The target is lipopolysaccharide export system protein LptA from Betaproteobacteria.

Target sequence: MMLRHFFLYCLIALFVTPAWAEKADKDKPIEIEADTVTVNDAKKISVYTGNVIVTQGTLLIKADKLVVREDESGFQHSSSYGNPTTFKQKREGKDEYMEGSAQRIEYDGRMDKVQLYSKAWVKRANDIVHGDYIMYDANAEYSEVIGGGSKSATPATPTGRVKAIIQPKSKPAQDNQ

Starting binder: QIEFTFKKNLKVLLKLLKRFMKRVIKNRKDDDDDDSYYFTYDDDGDFYLTIYYDKKKPRFTIRFQV

Predicted complex (target, then binder):
Amino acid sequence: MMLRHFFLYCLIALFVTPAWAEKADKDKPIEIEADTVTVNDAKKISVYTGNVIVTQGTLLIKADKLVVREDESGFQHSSSYGNPTTFKQKREGKDEYMEGSAQRIEYDGRMDKVQLYSKAWVKRANDIVHGDYIMYDANAEYSEVIGGGSKSATPATPTGRVKAIIQPKSKPAQDNQ
Amino acid sequence: QIEFTFKKNLKVLLKLLKRFMKRVIKNRKDDDDDDSYYFTYDDDGDFYLTIYYDKKKPRFTIRFQV
């Protein structure tokens, strides 16, 4: 009874254009779960340890340890660590997820750049690349992959060879915001 | 476009977080039968901070609203 009436009410609400369309992740709350949290506010550092889970909208980060710090210019940097540490995020305005995995992932808040170190991979839709080092520049929607070759102690591929996927997507439609 | 918005308030958020972490740690041993502690701060609509601590796990959940 209640479920049938709920369906009727939902149909009426749909004529009013639902407000459930997702906004950009940057406007959503940031939530961090951890077993332990330590803070040094003099150094502008917080450390989260033990099954760390970070969410913000569609962004999901999993790690054993997360270090969040502010540099002297006021920009945030974060470092996540794990075997592996991972992230996943849906791109705003696109029906597409991006995922990444590594032993260490660095986020640079000044450049809006992500760097993945050791046994790294990044997956976009059905495409996946592996490397010892992967960089993704979110502003340019540009990625770069570097294999360790014979020099790497932890090669991401059996041969250590590099695969590079460069998908330029730039449209000057974004103003300076 | 992806933009990380933490930078504008991070200093303030860390000071608040440190202060409330100390309070939560100090109050772990109260005689209350509650299984958790929580604290919420709302700075007149500008941001919102919640610290939740589950005594049984134990585990922290920290939420920042921008």

All structures and binding effects here are inferred by computation, not observed.

## Round 1: K7->I

Binder loop residue K7 only grazes target E70 and G74. The predicted verdict on K7->I is sharply reduced binding. No reliable pose emerges, and such slight contacts do not explain the loss. The starting design remains the incumbent.

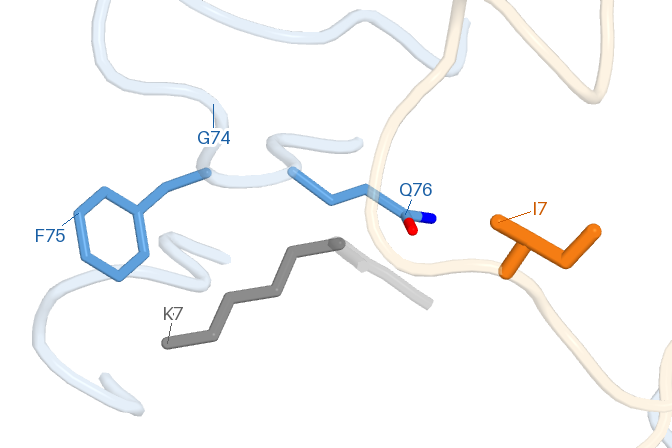
K7->I near target G74, F75 and Q76, with the old side chain gray, the new one orange and target residues blue. Dashes in these pictures mark polar contacts in a single prediction; the discussion ignores those that don't recur across predictions.

## Round 2: I62->F

I62, on the binder's third strand, pairs backbones with target I32 and packs against V37 and Y48. I62->F vs. the incumbent: much weaker in the prediction. The binder cannot be placed with confidence, perhaps because a rigid ring fits poorly where branched isoleucine sits.

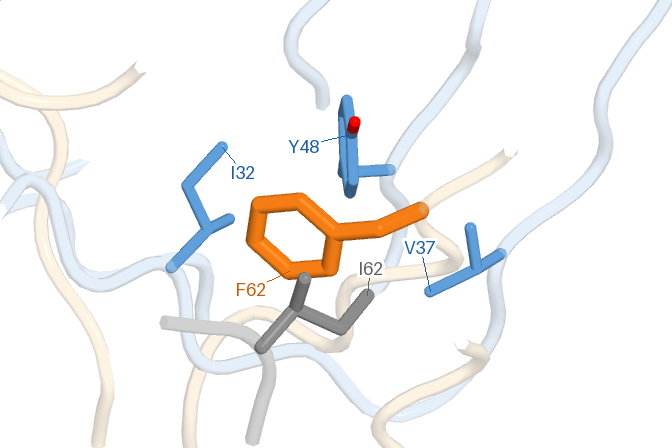
I62->F beside target I32, V37 and Y48.

## Round 3: I62->T

The same isoleucine, lying against target V37 and Y48, becomes threonine. With I62->T in place, predicted binding falls steeply, again without a dependable pose. Threonine keeps the branch but is smaller and polar, so the site seems to need both isoleucine's size and its hydrophobicity.

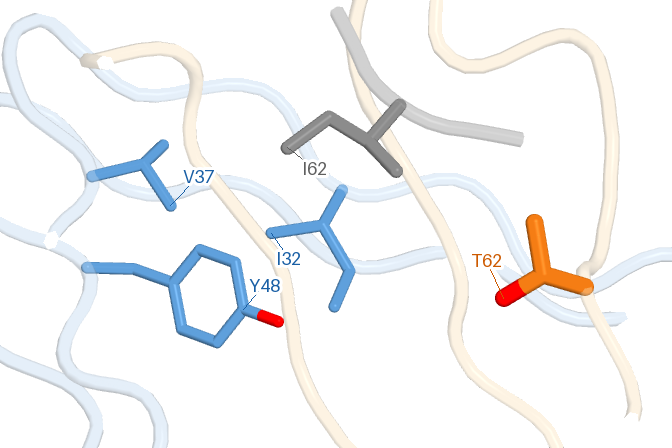
I62->T beside target I32, V37 and Y48.

## Round 4: E3->M

E3, in the binder's N-terminal loop, rests against target K26. The computed verdict on E3->M is greatly improved binding, and this becomes the incumbent.

M3 packs against target I61 and Y107. Binder I2 also reaches target Y136 and binder F4 meets I30 and L66, though binder F6 loses its packing with Q76. Trading a charge for a flexible nonpolar chain probably lets the whole loop settle onto hydrophobic surface.

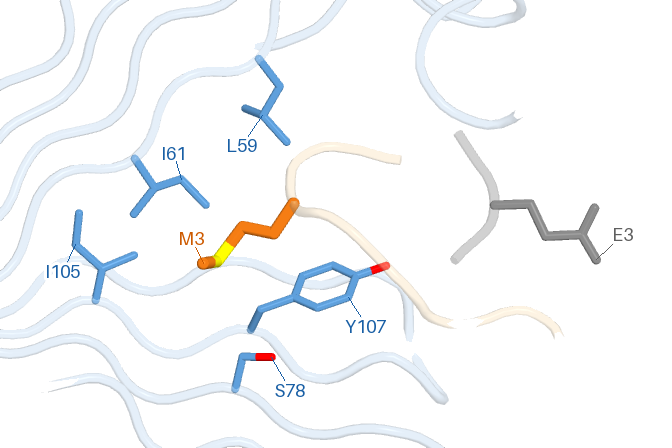
E3->M among target L59, I61, I105 and Y107.

## Round 5: K11->L

K11, in the binder's first helix, brushes target E70. K11->L vs. the incumbent: predicted to be far weaker. No trustworthy pose results. Lost attraction to E70 may contribute, but the contact is too faint to settle the cause.

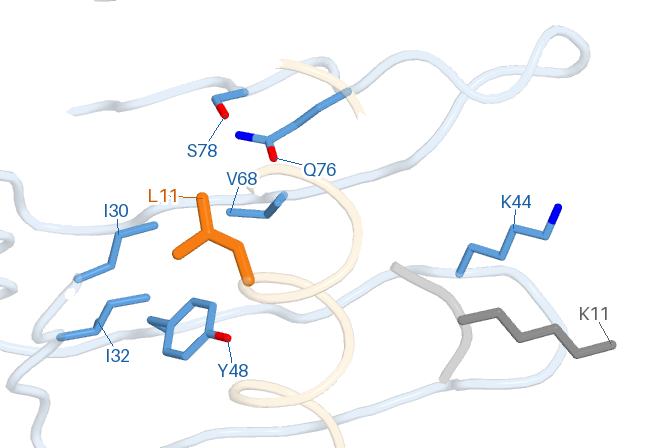
K11->L with target K44, Y48, V68 and Q76.

## Round 6: Q65->N

Q65, near the end of the binder's third strand, leans on target P29. With Q65->N in place, modelled binding drops heavily and the pose becomes uncertain. Asparagine keeps the amide but is shorter and less suited to strands, and either difference might matter.

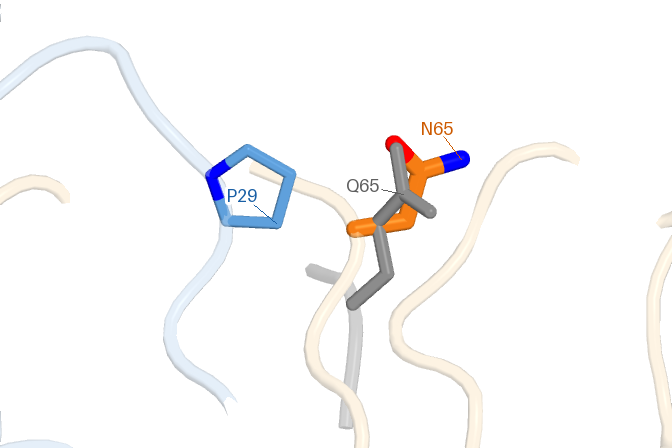
Q65->N next to target P29.

## Round 7: R63->F

Binder R63, on the same strand, also lies against target P29. The predicted verdict on R63->F is much reduced binding. Rings often stack well on proline, yet no convincing pose appears, suggesting that arginine offers more than surface for packing.

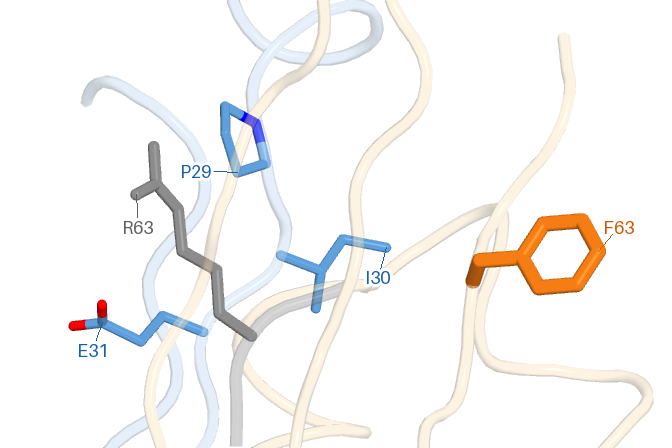
R63->F alongside target P29, I30 and E31.

## Round 8: F64->W

Binder F64 packs against target I30 and hydrogen-bonds to it backbone to backbone. F64->W vs. the incumbent: far weaker, as computed. The complex has no reliable arrangement, possibly because the larger indole crowds the paired strands.

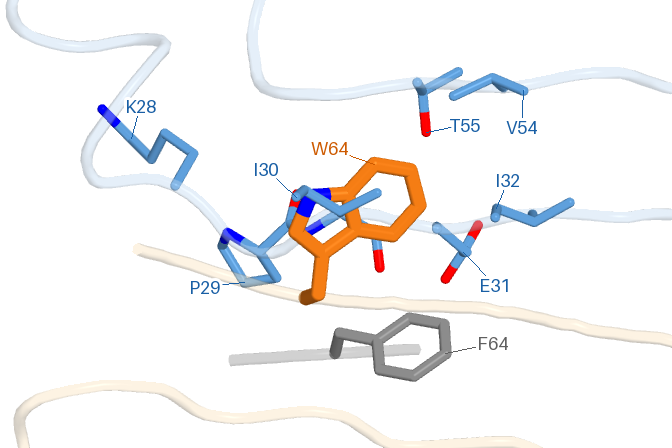
F64->W near target I30, I32 and V54.

## Round 9: R63->K

Binder R63, the neighbor of target P29, becomes lysine. With R63->K in place, predicted binding falls sharply.

K63 still touches P29, but the pose shifts: binder I2 loses target V114 and Y136, and binder M3 loses Y107. Since neither a ring nor another positive charge replaces arginine, its guanidinium group may matter, though the contacts do not show how.

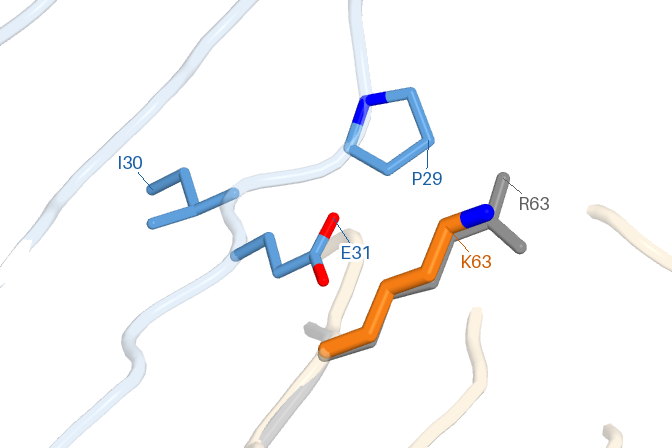
R63->K alongside target P29, I30 and E31.

## Round 10: Q65->L

Binder Q65, resting on target P29, now becomes nonpolar. The modelled verdict on Q65->L is greatly reduced binding, with no credible pose. Taken with asparagine, this hints that glutamine's length and polarity are both needed, which the P29 contact alone does not explain.

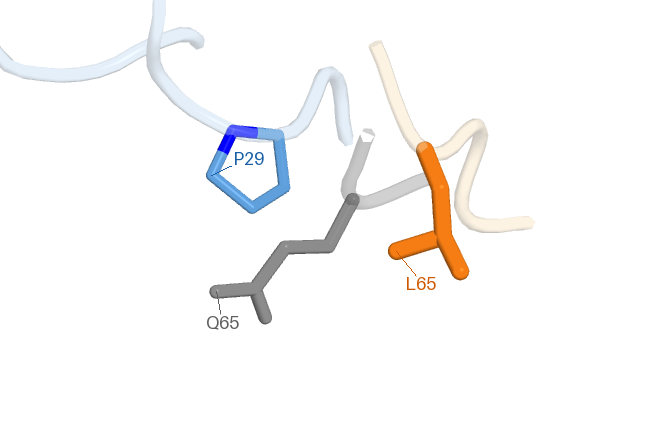
Q65->L next to target P29.

## Round 11: Q1->A

The binder's first residue, Q1, lightly touches target Q89, Y107 and D112. Q1->A vs. the incumbent: expected to be much weaker. The binder finds no dependable placement. Removing a polar group from these polar surroundings may be responsible, although the original contacts are marginal.

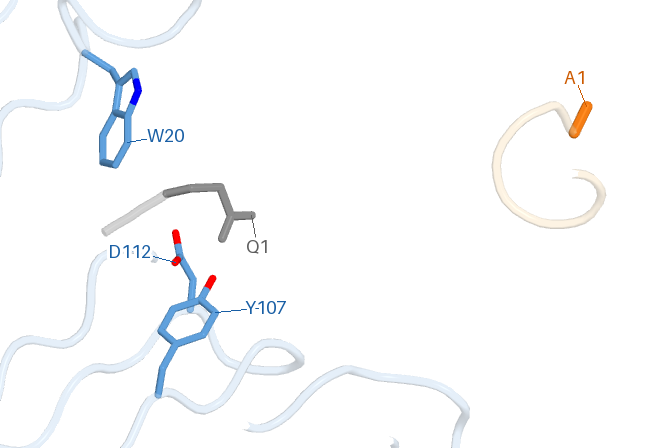
Q1->A near target W20, Y107 and D112.

## Round 12: Q1->M

Binder Q1, at the fringe of target Q89, Y107 and D112, changes to a residue of similar length. With Q1->M in place, computed binding plunges and the pose is again unresolved. Short and long nonpolar side chains fare alike, pointing to polarity more than size.

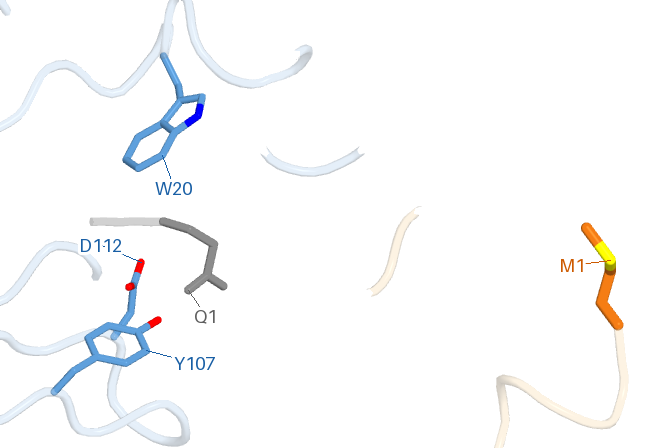
Q1->M near target W20, Y107 and D112.

## Round 13: L10->Y

L10, in the binder's first helix, packs against target E70. The predicted verdict on L10->Y is improved binding, and the new incumbent carries E3->M + L10->Y.

Y10 packs against target K44, V68, R69 and E70, and hydrogen-bonds to S46 and to the backbones of K44, S46 and V68. Binder I2 also gains packing with target Y107, and binder F60 with D35. Tyrosine likely suits this site because its ring covers more surface while its hydroxyl reaches polar groups that leucine cannot bond with.

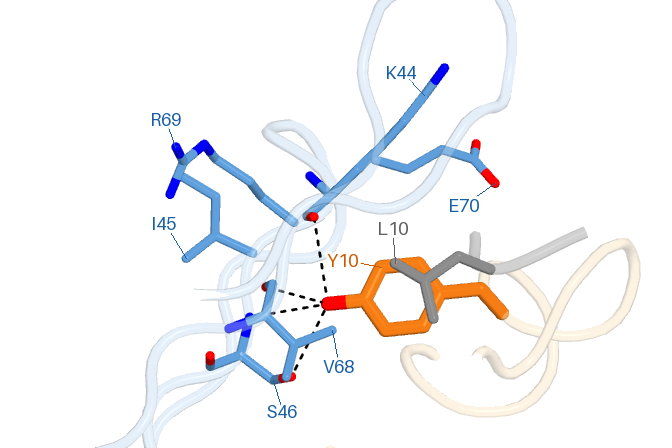
L10->Y among target K44, S46, V68, R69 and E70.

## Round 14: I2->N

Binder I2 nestles among target W20, Y107, D112, V114 and Y136, with its backbone hydrogen-bonded to Y107 and D112. I2->N vs. the incumbent: weaker in the model.

N2 retains only the Y136 contact, and binder L14 slips off target S46. A polar amide is probably a poor match for this largely aromatic, hydrophobic patch.

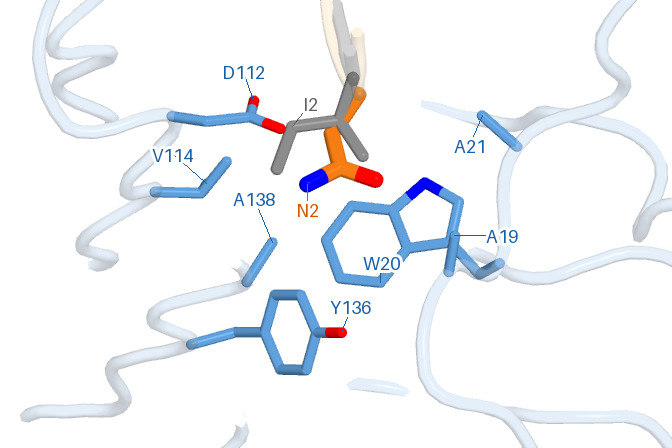
I2->N among target W20, D112, V114 and Y136.

## Round 15: M3->E

Binder M3, packed against target I61 and Y107, returns to glutamate while Y10 stays. With M3->E in place, predicted binding falls steeply.

E3 merely skims target K26, Q56 and Y107. Binder I2 loses its Y136 packing and its backbone bond to D112, and binder F4 loses its backbone bond to Q76. New contacts from binder F6, K15 and R59 do not compensate. This supports the view that methionine anchors the loop, even with Y10 present.

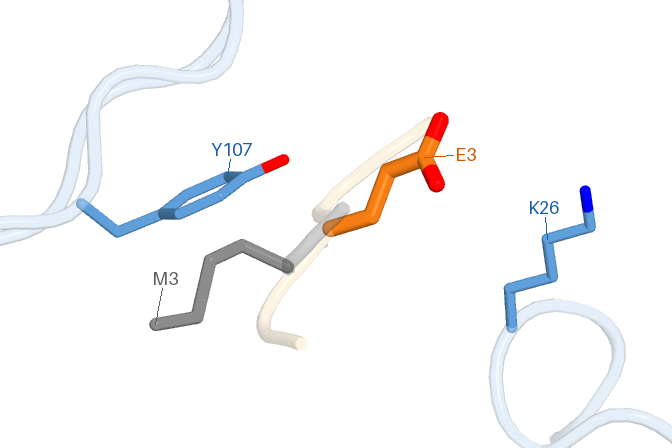
M3->E with target K26 and Y107.

## Round 16: Q1->S

In the incumbent, binder Q1 just reaches target Y107 and D112. The computed verdict on Q1->S is essentially unchanged binding, so Q1 stays.

S1 makes similarly faint contact with those residues and with target Q89. Its tolerance fits a preference for polarity, although alanine and methionine were tested before Y10 was present, which clouds the comparison.

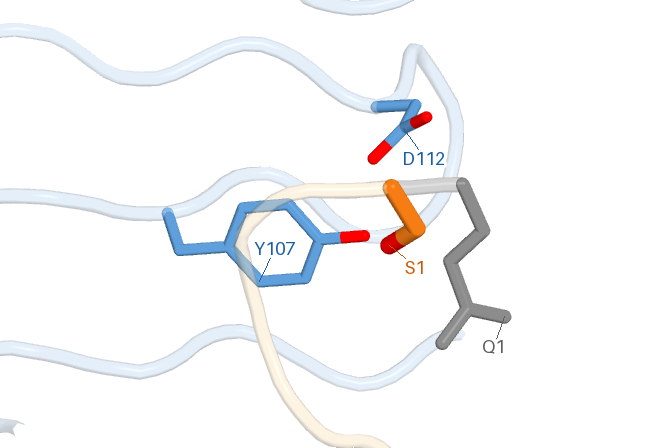
Q1->S near target Y107 and D112.

## Round 17: F6->V

Binder loop residue F6 packs against target I30, and its backbone hydrogen-bonds to Q76. F6->V vs. the incumbent: predicted to be far weaker.

V6 keeps the Q76 bond but loses I30. Binder F4 loses its own bond to Q76, and binder Y10 its bonds to the K44 and S46 backbones, despite new packing by binder Y10, L14 and R63. Valine appears too short to fill the space, letting the loop and helix shift.

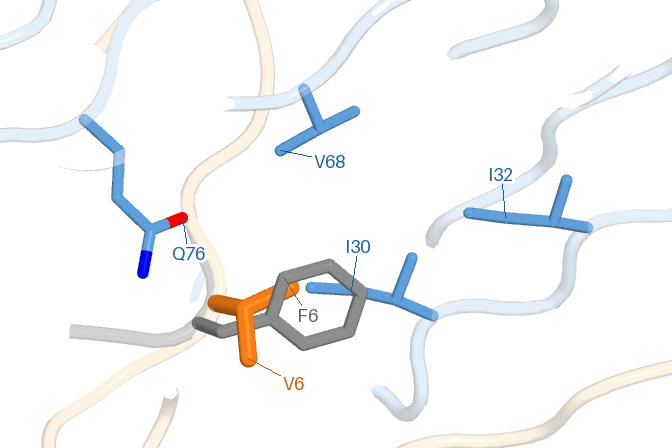
F6->V near target I30, I32, V68 and Q76.

## The final design

The best design overall is E3->M + L10->Y. It has a confidently modelled interface and is predicted to bind far better than the starting design.

Final binder: QIMFTFKKNYKVLLKLLKRFMKRVIKNRKDDDDDDSYYFTYDDDGDFYLTIYYDKKKPRFTIRFQV

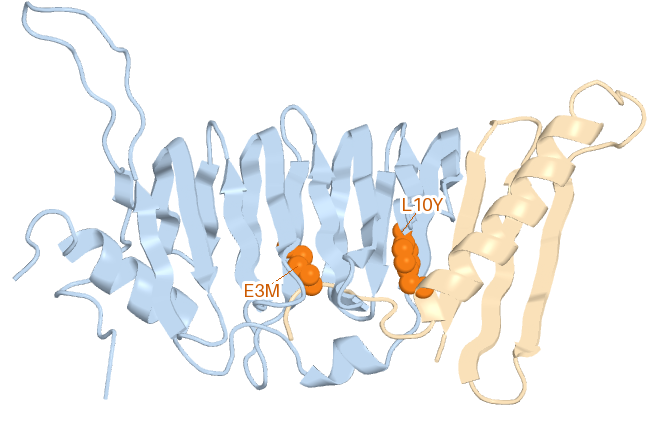
The final complex, with the target pale blue, the binder pale orange and the side chains changed by E3->M + L10->Y as orange spheres.

## What the target wants

The predictions favor a hydrophobic N-terminal loop on the binder: I2 among target W20, V114 and Y136, M3 against I61 and Y107, and F6 on I30. Binder F4, never mutated, also covers target I30, V54, L59 and I61.

In the binder's helix, they favor tyrosine at position 10, packing and hydrogen-bonding around target K44, S46 and V68. Untested binder L14, L17 and M21 cover target V37 and V39, while binder K18 forms a salt bridge with D41.

Binder F60, I62 and F64 pair backbones with target A34, I32 and I30, and binder R59 forms salt bridges with E33 and D35. This strand appears exacting, favoring I62, R63, F64 and Q65 over every replacement tried, even conservative ones.

The predictions argue against polar or charged residues at binder positions 2 and 3, a small side chain at 6, and nonpolar replacements at 1, 7 and 11, however slight the contacts there look.